Side-chain choices for a minibinder against Sui1

A surface that mixes charged side chains, nonpolar patches and exposed backbone poses a chemical problem: a binder must displace water from it while compensating the polar groups it covers. Here that surface belongs to translation initiation factor Sui1 from Verrucomicrobiota, and the binder is a helical protein of 68 residues. No binder was made or tested; all structures and binding effects are computed.

Target sequence: MGHNPFGALSAAGLPSAPPSVTAPAPSAKGTAPVPVKNRGRVDIVRTTAGRGGKTVTLVRGFVGIGLPEKETLAKKMQKACGCGGTVKDGTIEIQGDKRDEVARILSEAGFRPVFAGG

Starting binder: SDEEEDPLGGPEARERRRDYRQNIAFYRDMAREAAEKGEAGAREARNYRRWLREAEREYQEYLDRERQ

The two are predicted to dock like this:
Amino acid sequence: MGHNPFGALSAAGLPSAPPSVTAPAPSAKGTAPVPVKNRGRVDIVRTTAGRGGKTVTLVRGFVGIGLPEKETLAKKMQKACGCGGTVKDGTIEIQGDKRDEVARILSEAGFRPVFAGG
Amino acid sequence: SDEEEDPLGGPEARERRRDYRQNIAFYRDMAREAAEKGEAGAREARNYRRWLREAEREYQEYLDRERQ
């Protein structure tokens, strides 16, 4: 006893190391001291469906943004547009056809607004 | 060539091209407006120009797929 059977090195039987999961790095490009971040794409849609014929501007597709920020954006849009609005189910709803004003506010906040028909 | 591609050819394709052009025009106009603010708008202008380039690439990629 006292032998180390370590002489059976399995040098040829080494399994390939599994590749690490590739982690995509979703980073916004920021080159200025004041951060202008790419905060993702949002869609701007004009609709009258389900509103009794009233026109509504919807903002959809927020990613990585919480309710307080959405509410802040919605309040800014309401003030700029002089109209009502709310945050519902992760979208911002603004009364009226306010697509241009909404797009400007979103872009100033770092979101890429995309007109998705209407 | 105007041959039908399987996905969504015809009137919807024309509307999609219009949407791409509308988005490009929006970013172009916003870049111009931001640049008119001078230094106060320089960061915004660079960002809108970046989005403009992205939108132009997306449109070109769409057109390339449409021709296949």

Each variant is built from and compared with the current lead, initially the starting binder.

What happens to binding when the binder carries Glu58Asp?

Prediction: Binding deteriorates sharply. Glu58, in the binder's second helix, forms a salt bridge with target Arg112, whereas the variant has no reliable modelled pose. Aspartate keeps the charge but is one carbon shorter, so reach may matter here.

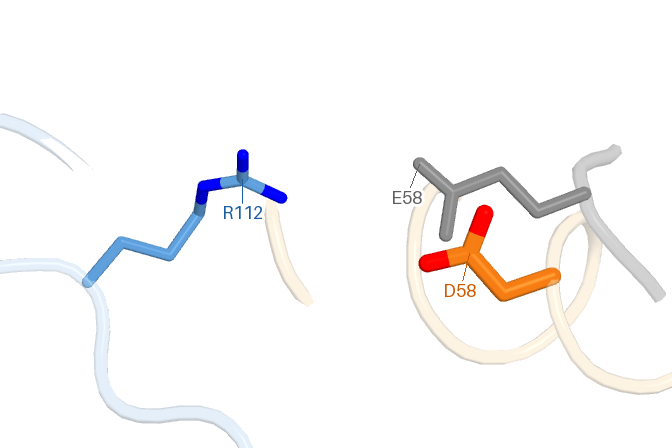
Glu58Asp is shown beside target Arg112, with the old side chain gray, the new one orange and the target blue. In every panel, a dashed line is a polar contact in that particular model; a bond that most other predictions lack is treated as absent in the text.

What does Trp51Glu do to the binder's affinity?

Prediction: It lowers affinity greatly. Trp51, in the second helix, rests against target Ser107, Phe111, Arg112 and Pro113. With glutamate the binder cannot be placed confidently, suggesting that a small charged group cannot replace the broad ring.

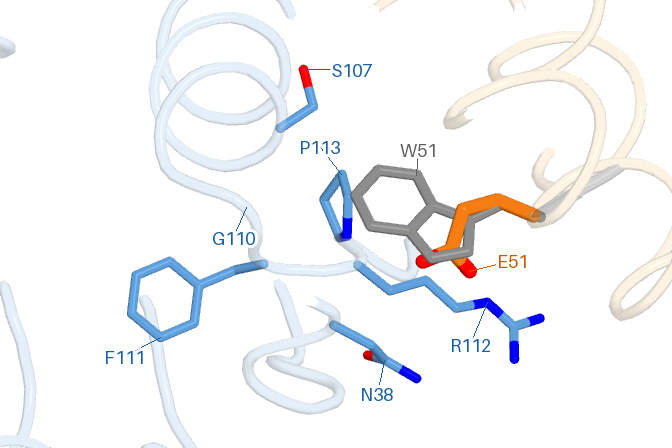
Trp51Glu is overlaid on the lead's pose near target Ser107, Phe111, Arg112 and Pro113.

Should the Trp51Arg variant bind worse than the current lead?

Prediction: Yes, it should bind worse. No dependable arrangement emerges to replace the tryptophan's packing. Arginine is long, but its flexibility and positive charge may suit the patch around target Arg112 poorly.

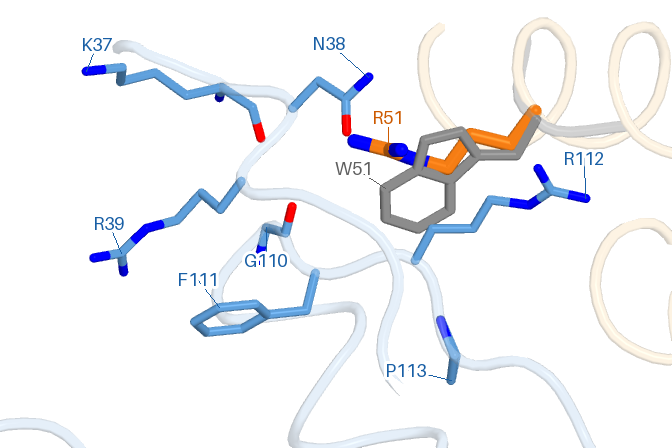
Trp51Arg is overlaid on the lead's pose near target Arg39, Phe111, Arg112 and Pro113.

If Asn47Asp is introduced, what happens to binding?

Prediction: Binding decreases. Asn47, in the second helix, only grazes target Val36, and the variant's placement is uncertain. So marginal a contact does not explain the loss.

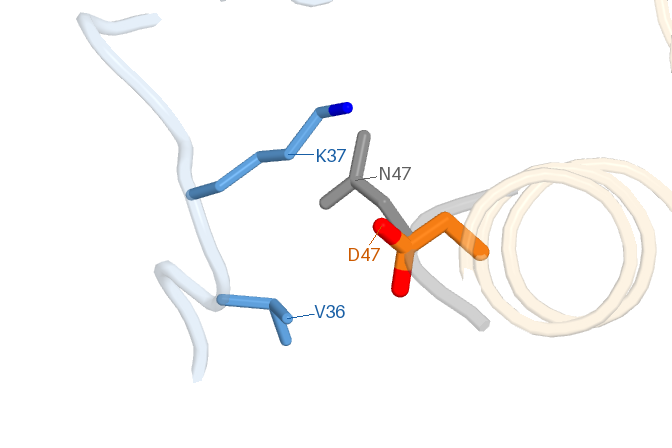
Asn47Asp is shown with target Val36 and Lys37.

Does Tyr27Lys tighten or loosen the modelled complex?

Prediction: It loosens the complex considerably. Tyr27, in the first helix, lies against target Arg112 and Pro113, hydrogen bonding to the arginine and to the proline's backbone. Lysine yields no trustworthy pose, plausibly because it removes both ring and hydroxyl while bringing positive charge toward that arginine.

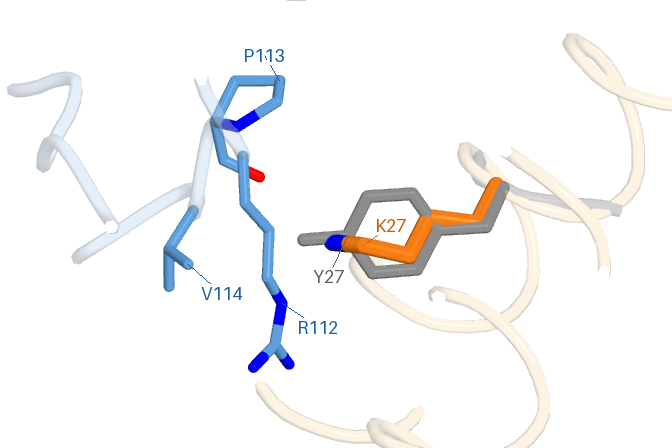
Tyr27Lys is overlaid on the lead's pose beside target Arg112, Pro113 and Val114.

How does binding respond when the binder carries Gln22Lys?

Prediction: Binding improves. Gln22, in the first helix, touches target Phe115. Lysine keeps that contact, forms a salt bridge with target Asp100 and lies against target Arg99. The added attraction and packing apparently outweigh the arginine's like charge. This variant becomes the current lead.

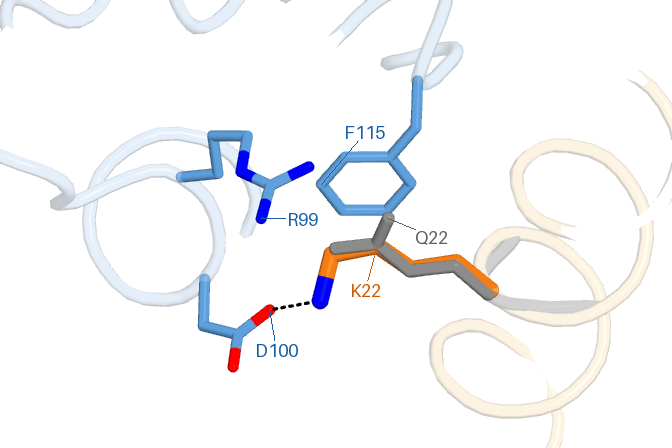
Gln22Lys is shown with target Arg99, Asp100 and Phe115, with the old binder overlaid on the new pose.

What does Lys22Asn do to affinity?

Prediction: It lowers affinity. Asparagine gives up the lysine's contacts with target Arg99 and Asp100 and scarcely reaches Phe115. Binder Asp19 gains a hydrogen bond to the backbone of target Gly118, but that seems too little to replace a long, positive side chain.

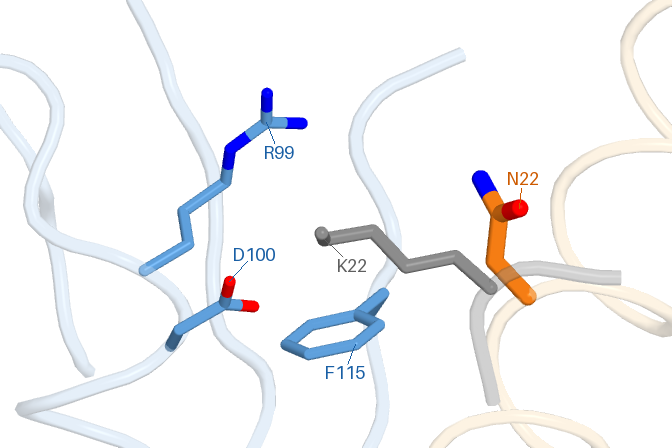
Lys22Asn is shown with target Arg99, Asp100 and Phe115.

Should the Tyr48Gln variant bind worse than the current lead?

Prediction: Yes, it should bind worse. Tyr48, in the second helix, presses against target Ser107 and hydrogen bonds to it. Glutamine hardly touches the serine, although binder Phe26 gains contact there. Tyrosine's rigid ring probably holds its hydroxyl at a distance glutamine struggles to match.

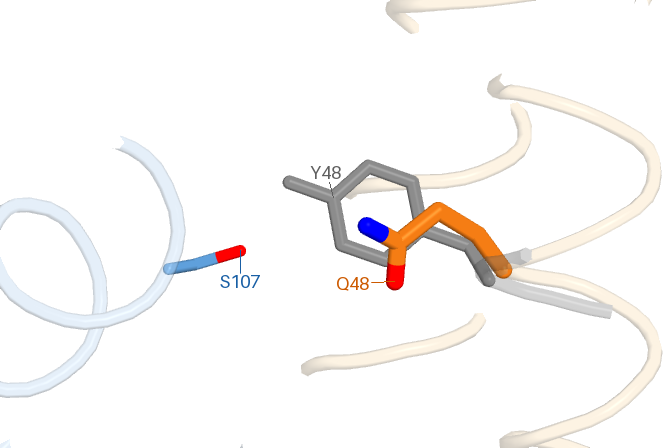
Tyr48Gln is shown with target Ser107, with the old binder overlaid on the new pose.

If Trp51Glu is introduced now that the binder carries Lys22, what happens to binding?

Prediction: Binding decreases steeply. In this lead, tryptophan contacts target Phe111 and Arg112. Glutamate keeps only the arginine, with which it forms a salt bridge. Elsewhere, binder Glu15 pairs with target Arg46 and binder Phe26 meets target Ser107, while binder Met30 leaves target Arg104. New charge pairs appear to be poor compensation for lost packing.

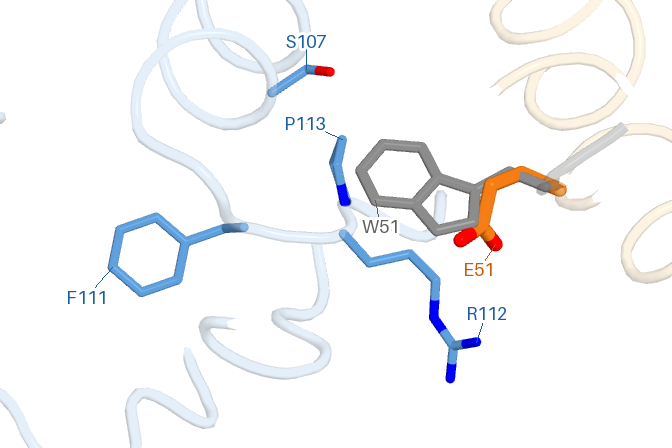
Trp51Glu is shown with target Ser107, Phe111, Arg112 and Pro113.

Does Trp51Gln tighten or loosen the modelled complex?

Prediction: It loosens the complex greatly. Glutamine loses target Phe111 and only brushes Arg112, while binder Phe26 again meets target Ser107. Negative, positive and neutral replacements all fare worse, which points to the missing ring as the common cause.

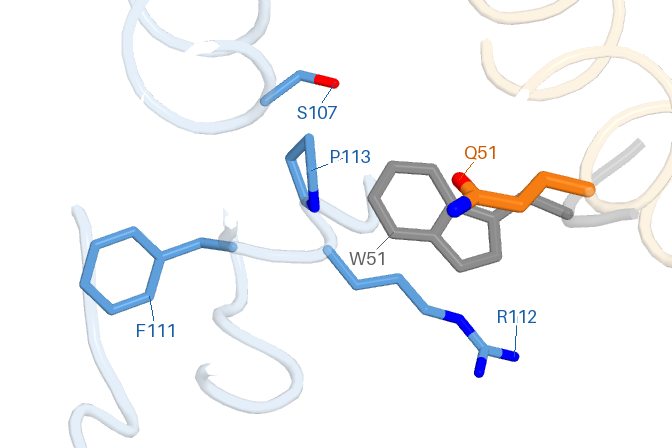
Trp51Gln is shown with target Ser107, Phe111, Arg112 and Pro113.

What happens to binding when the binder carries Arg46Lys?

Prediction: Binding deteriorates. Neither side chain at this second-helix position makes lasting contact with the target, so the contacts leave the result unexplained.

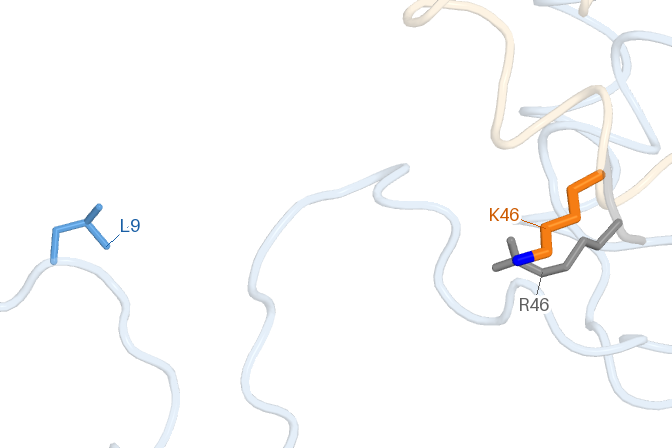
Arg46Lys is shown with target Leu9.

What does Met30Tyr do to affinity?

Prediction: It lowers affinity. Met30, in the first helix, lies against target Arg104. Tyrosine keeps that contact and adds a hydrogen bond, but binder Phe26 loses touch with the same arginine. Flexible methionine may share this space more easily than a rigid ring does.

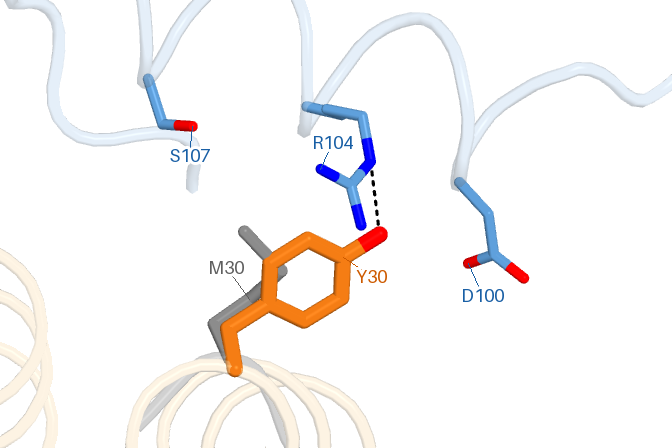
Met30Tyr is shown with target Asp100, Arg104 and Ser107.

Should the Asp19Phe variant bind worse than the current lead?

Prediction: No, it should bind better. Asp19, in the first helix, touches target Phe115 and hydrogen bonds to the backbone of Gly117. Phenylalanine trades that bond for packing across target Phe115, Ala116, Gly117 and Gly118, and binder Tyr27 regains its hydrogen bond to target Arg112. The small loop residues probably let a flat ring lie close. This variant, which retains Lys22, becomes the current lead.

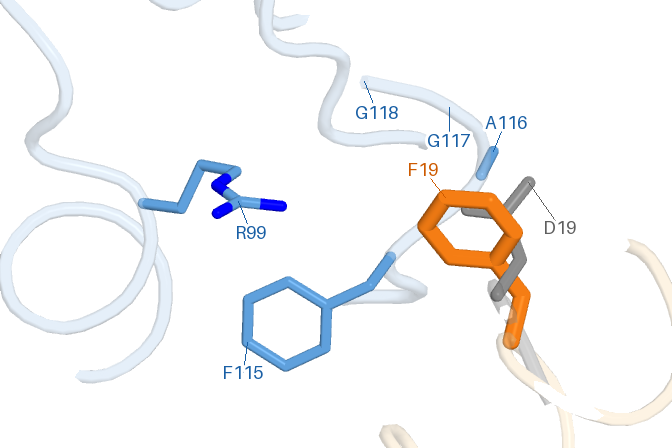
Asp19Phe is shown with target Arg99, Phe115, Ala116, Gly117 and Gly118.

If Asn23Glu is introduced, what happens to binding?

Prediction: Binding decreases sharply. Asn23, in the first helix, sits against target Val114 and Phe115 and hydrogen bonds to the latter's backbone. Glutamate leaves the binding arrangement unresolved. It is longer, charged and lacks the amide's hydrogen bond donor, any of which could spoil a close fit to the strand.

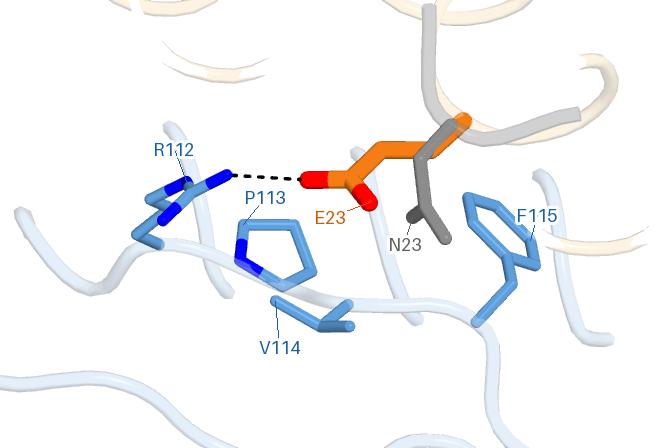
Asn23Glu is shown with target Arg112, Pro113, Val114 and Phe115.

Does Glu44Leu tighten or loosen the modelled complex?

Prediction: It tightens the complex. Glu44, in the second helix, has no persistent target contact. Leucine settles against target Ser107 and Glu108, though binder Phe26 loses contact with target Arg104. The gain may reflect both added packing and the removal of a negative charge near the target's glutamate. This variant becomes the current lead, keeping Phe19 and Lys22.

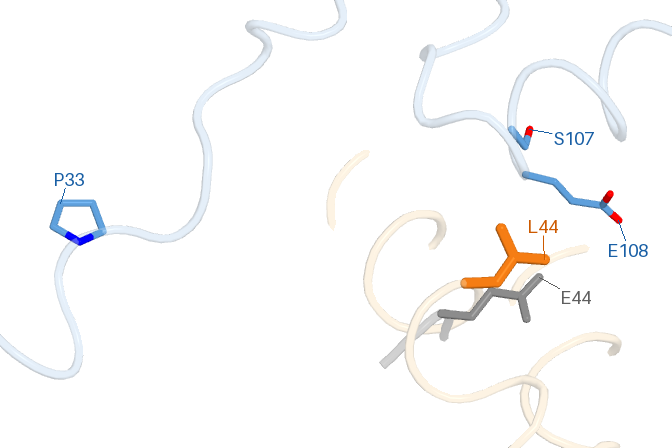
Glu44Leu is shown with target Pro33, Ser107 and Glu108.

How does binding respond when the binder carries Tyr27Phe?

Prediction: Binding deteriorates. The ring still meets target Pro113, but the hydrogen bonds to that residue's backbone and to target Arg112 disappear. The proline gains contact with binder Phe26 and loses binder Trp51, while binder Leu44 leaves target Ser107. The hydroxyl seems to anchor the tyrosine and help position its neighbors.

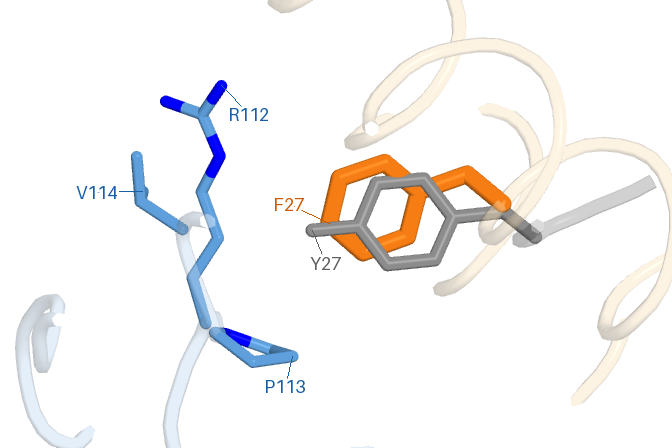
Tyr27Phe is shown with target Arg112, Pro113 and Val114.

What does Phe26Trp do to affinity?

Prediction: Affinity holds about steady. Phe26, in the first helix, contacts target Ala103 and Phe115. Tryptophan keeps both, reaches target Pro113 and hydrogen bonds to target Asp100. The cost of fitting a larger ring may offset these additions. The current lead keeps Phe26.

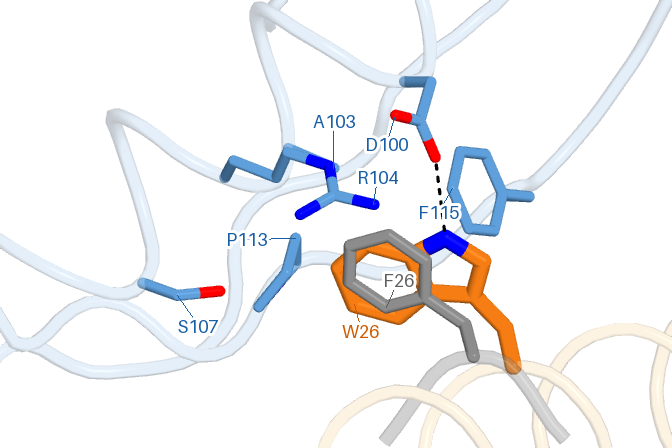
Phe26Trp is shown with target Asp100, Ala103, Pro113 and Phe115.

The best design overall combines Asp19Phe, Gln22Lys and Glu44Leu. Its interface is modelled with confidence, and it is predicted to bind far better than the starting binder.

Final binder: SDEEEDPLGGPEARERRRFYRKNIAFYRDMAREAAEKGEAGARLARNYRRWLREAEREYQEYLDRERQ

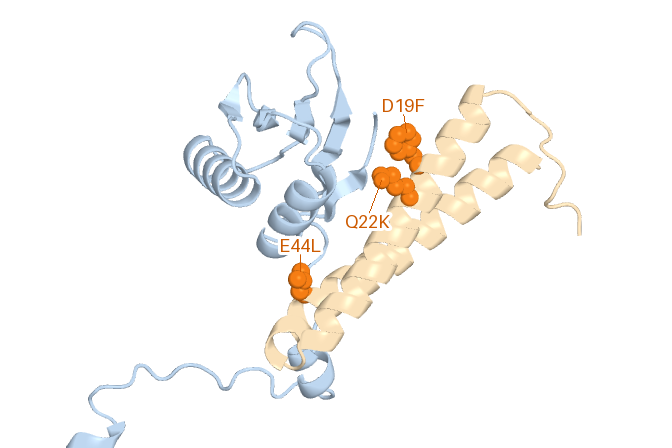
The final complex shows the target in pale blue, the binder in pale orange and the substituted side chains as orange spheres.

The predictions favor a binder that covers the target strand from Arg112 to Phe115 with aromatic rings and well-placed polar groups. On the binder, that means tryptophan at 51 for broad packing, tyrosine at 27 and asparagine at 23 for hydrogen bonds to the backbone, and glutamate at 58 to reach target Arg112. Binder Glu54 pairs with the same arginine, though no variant tests its contribution.

Around this core, the models prefer binder Phe19 against the target's glycine-rich loop, and binder Met30, Leu44 and Tyr48 against the target helix. Binder position 26 accepts either phenylalanine or tryptophan. Lysine is preferred at 22, although its salt bridge to target Asp100 is absent from the final model and may not be the whole reason.

The predictions argue against replacing the binder's Trp51 with polar or charged residues, shortening Glu58, removing the hydroxyl of Tyr27 or putting glutamate at 23. They also favor keeping binder Arg46 and Asn47, for reasons the contacts do not reveal. An extra salt bridge or hydrogen bond is not expected to help when it comes at the cost of the packing around binder positions 30 and 51.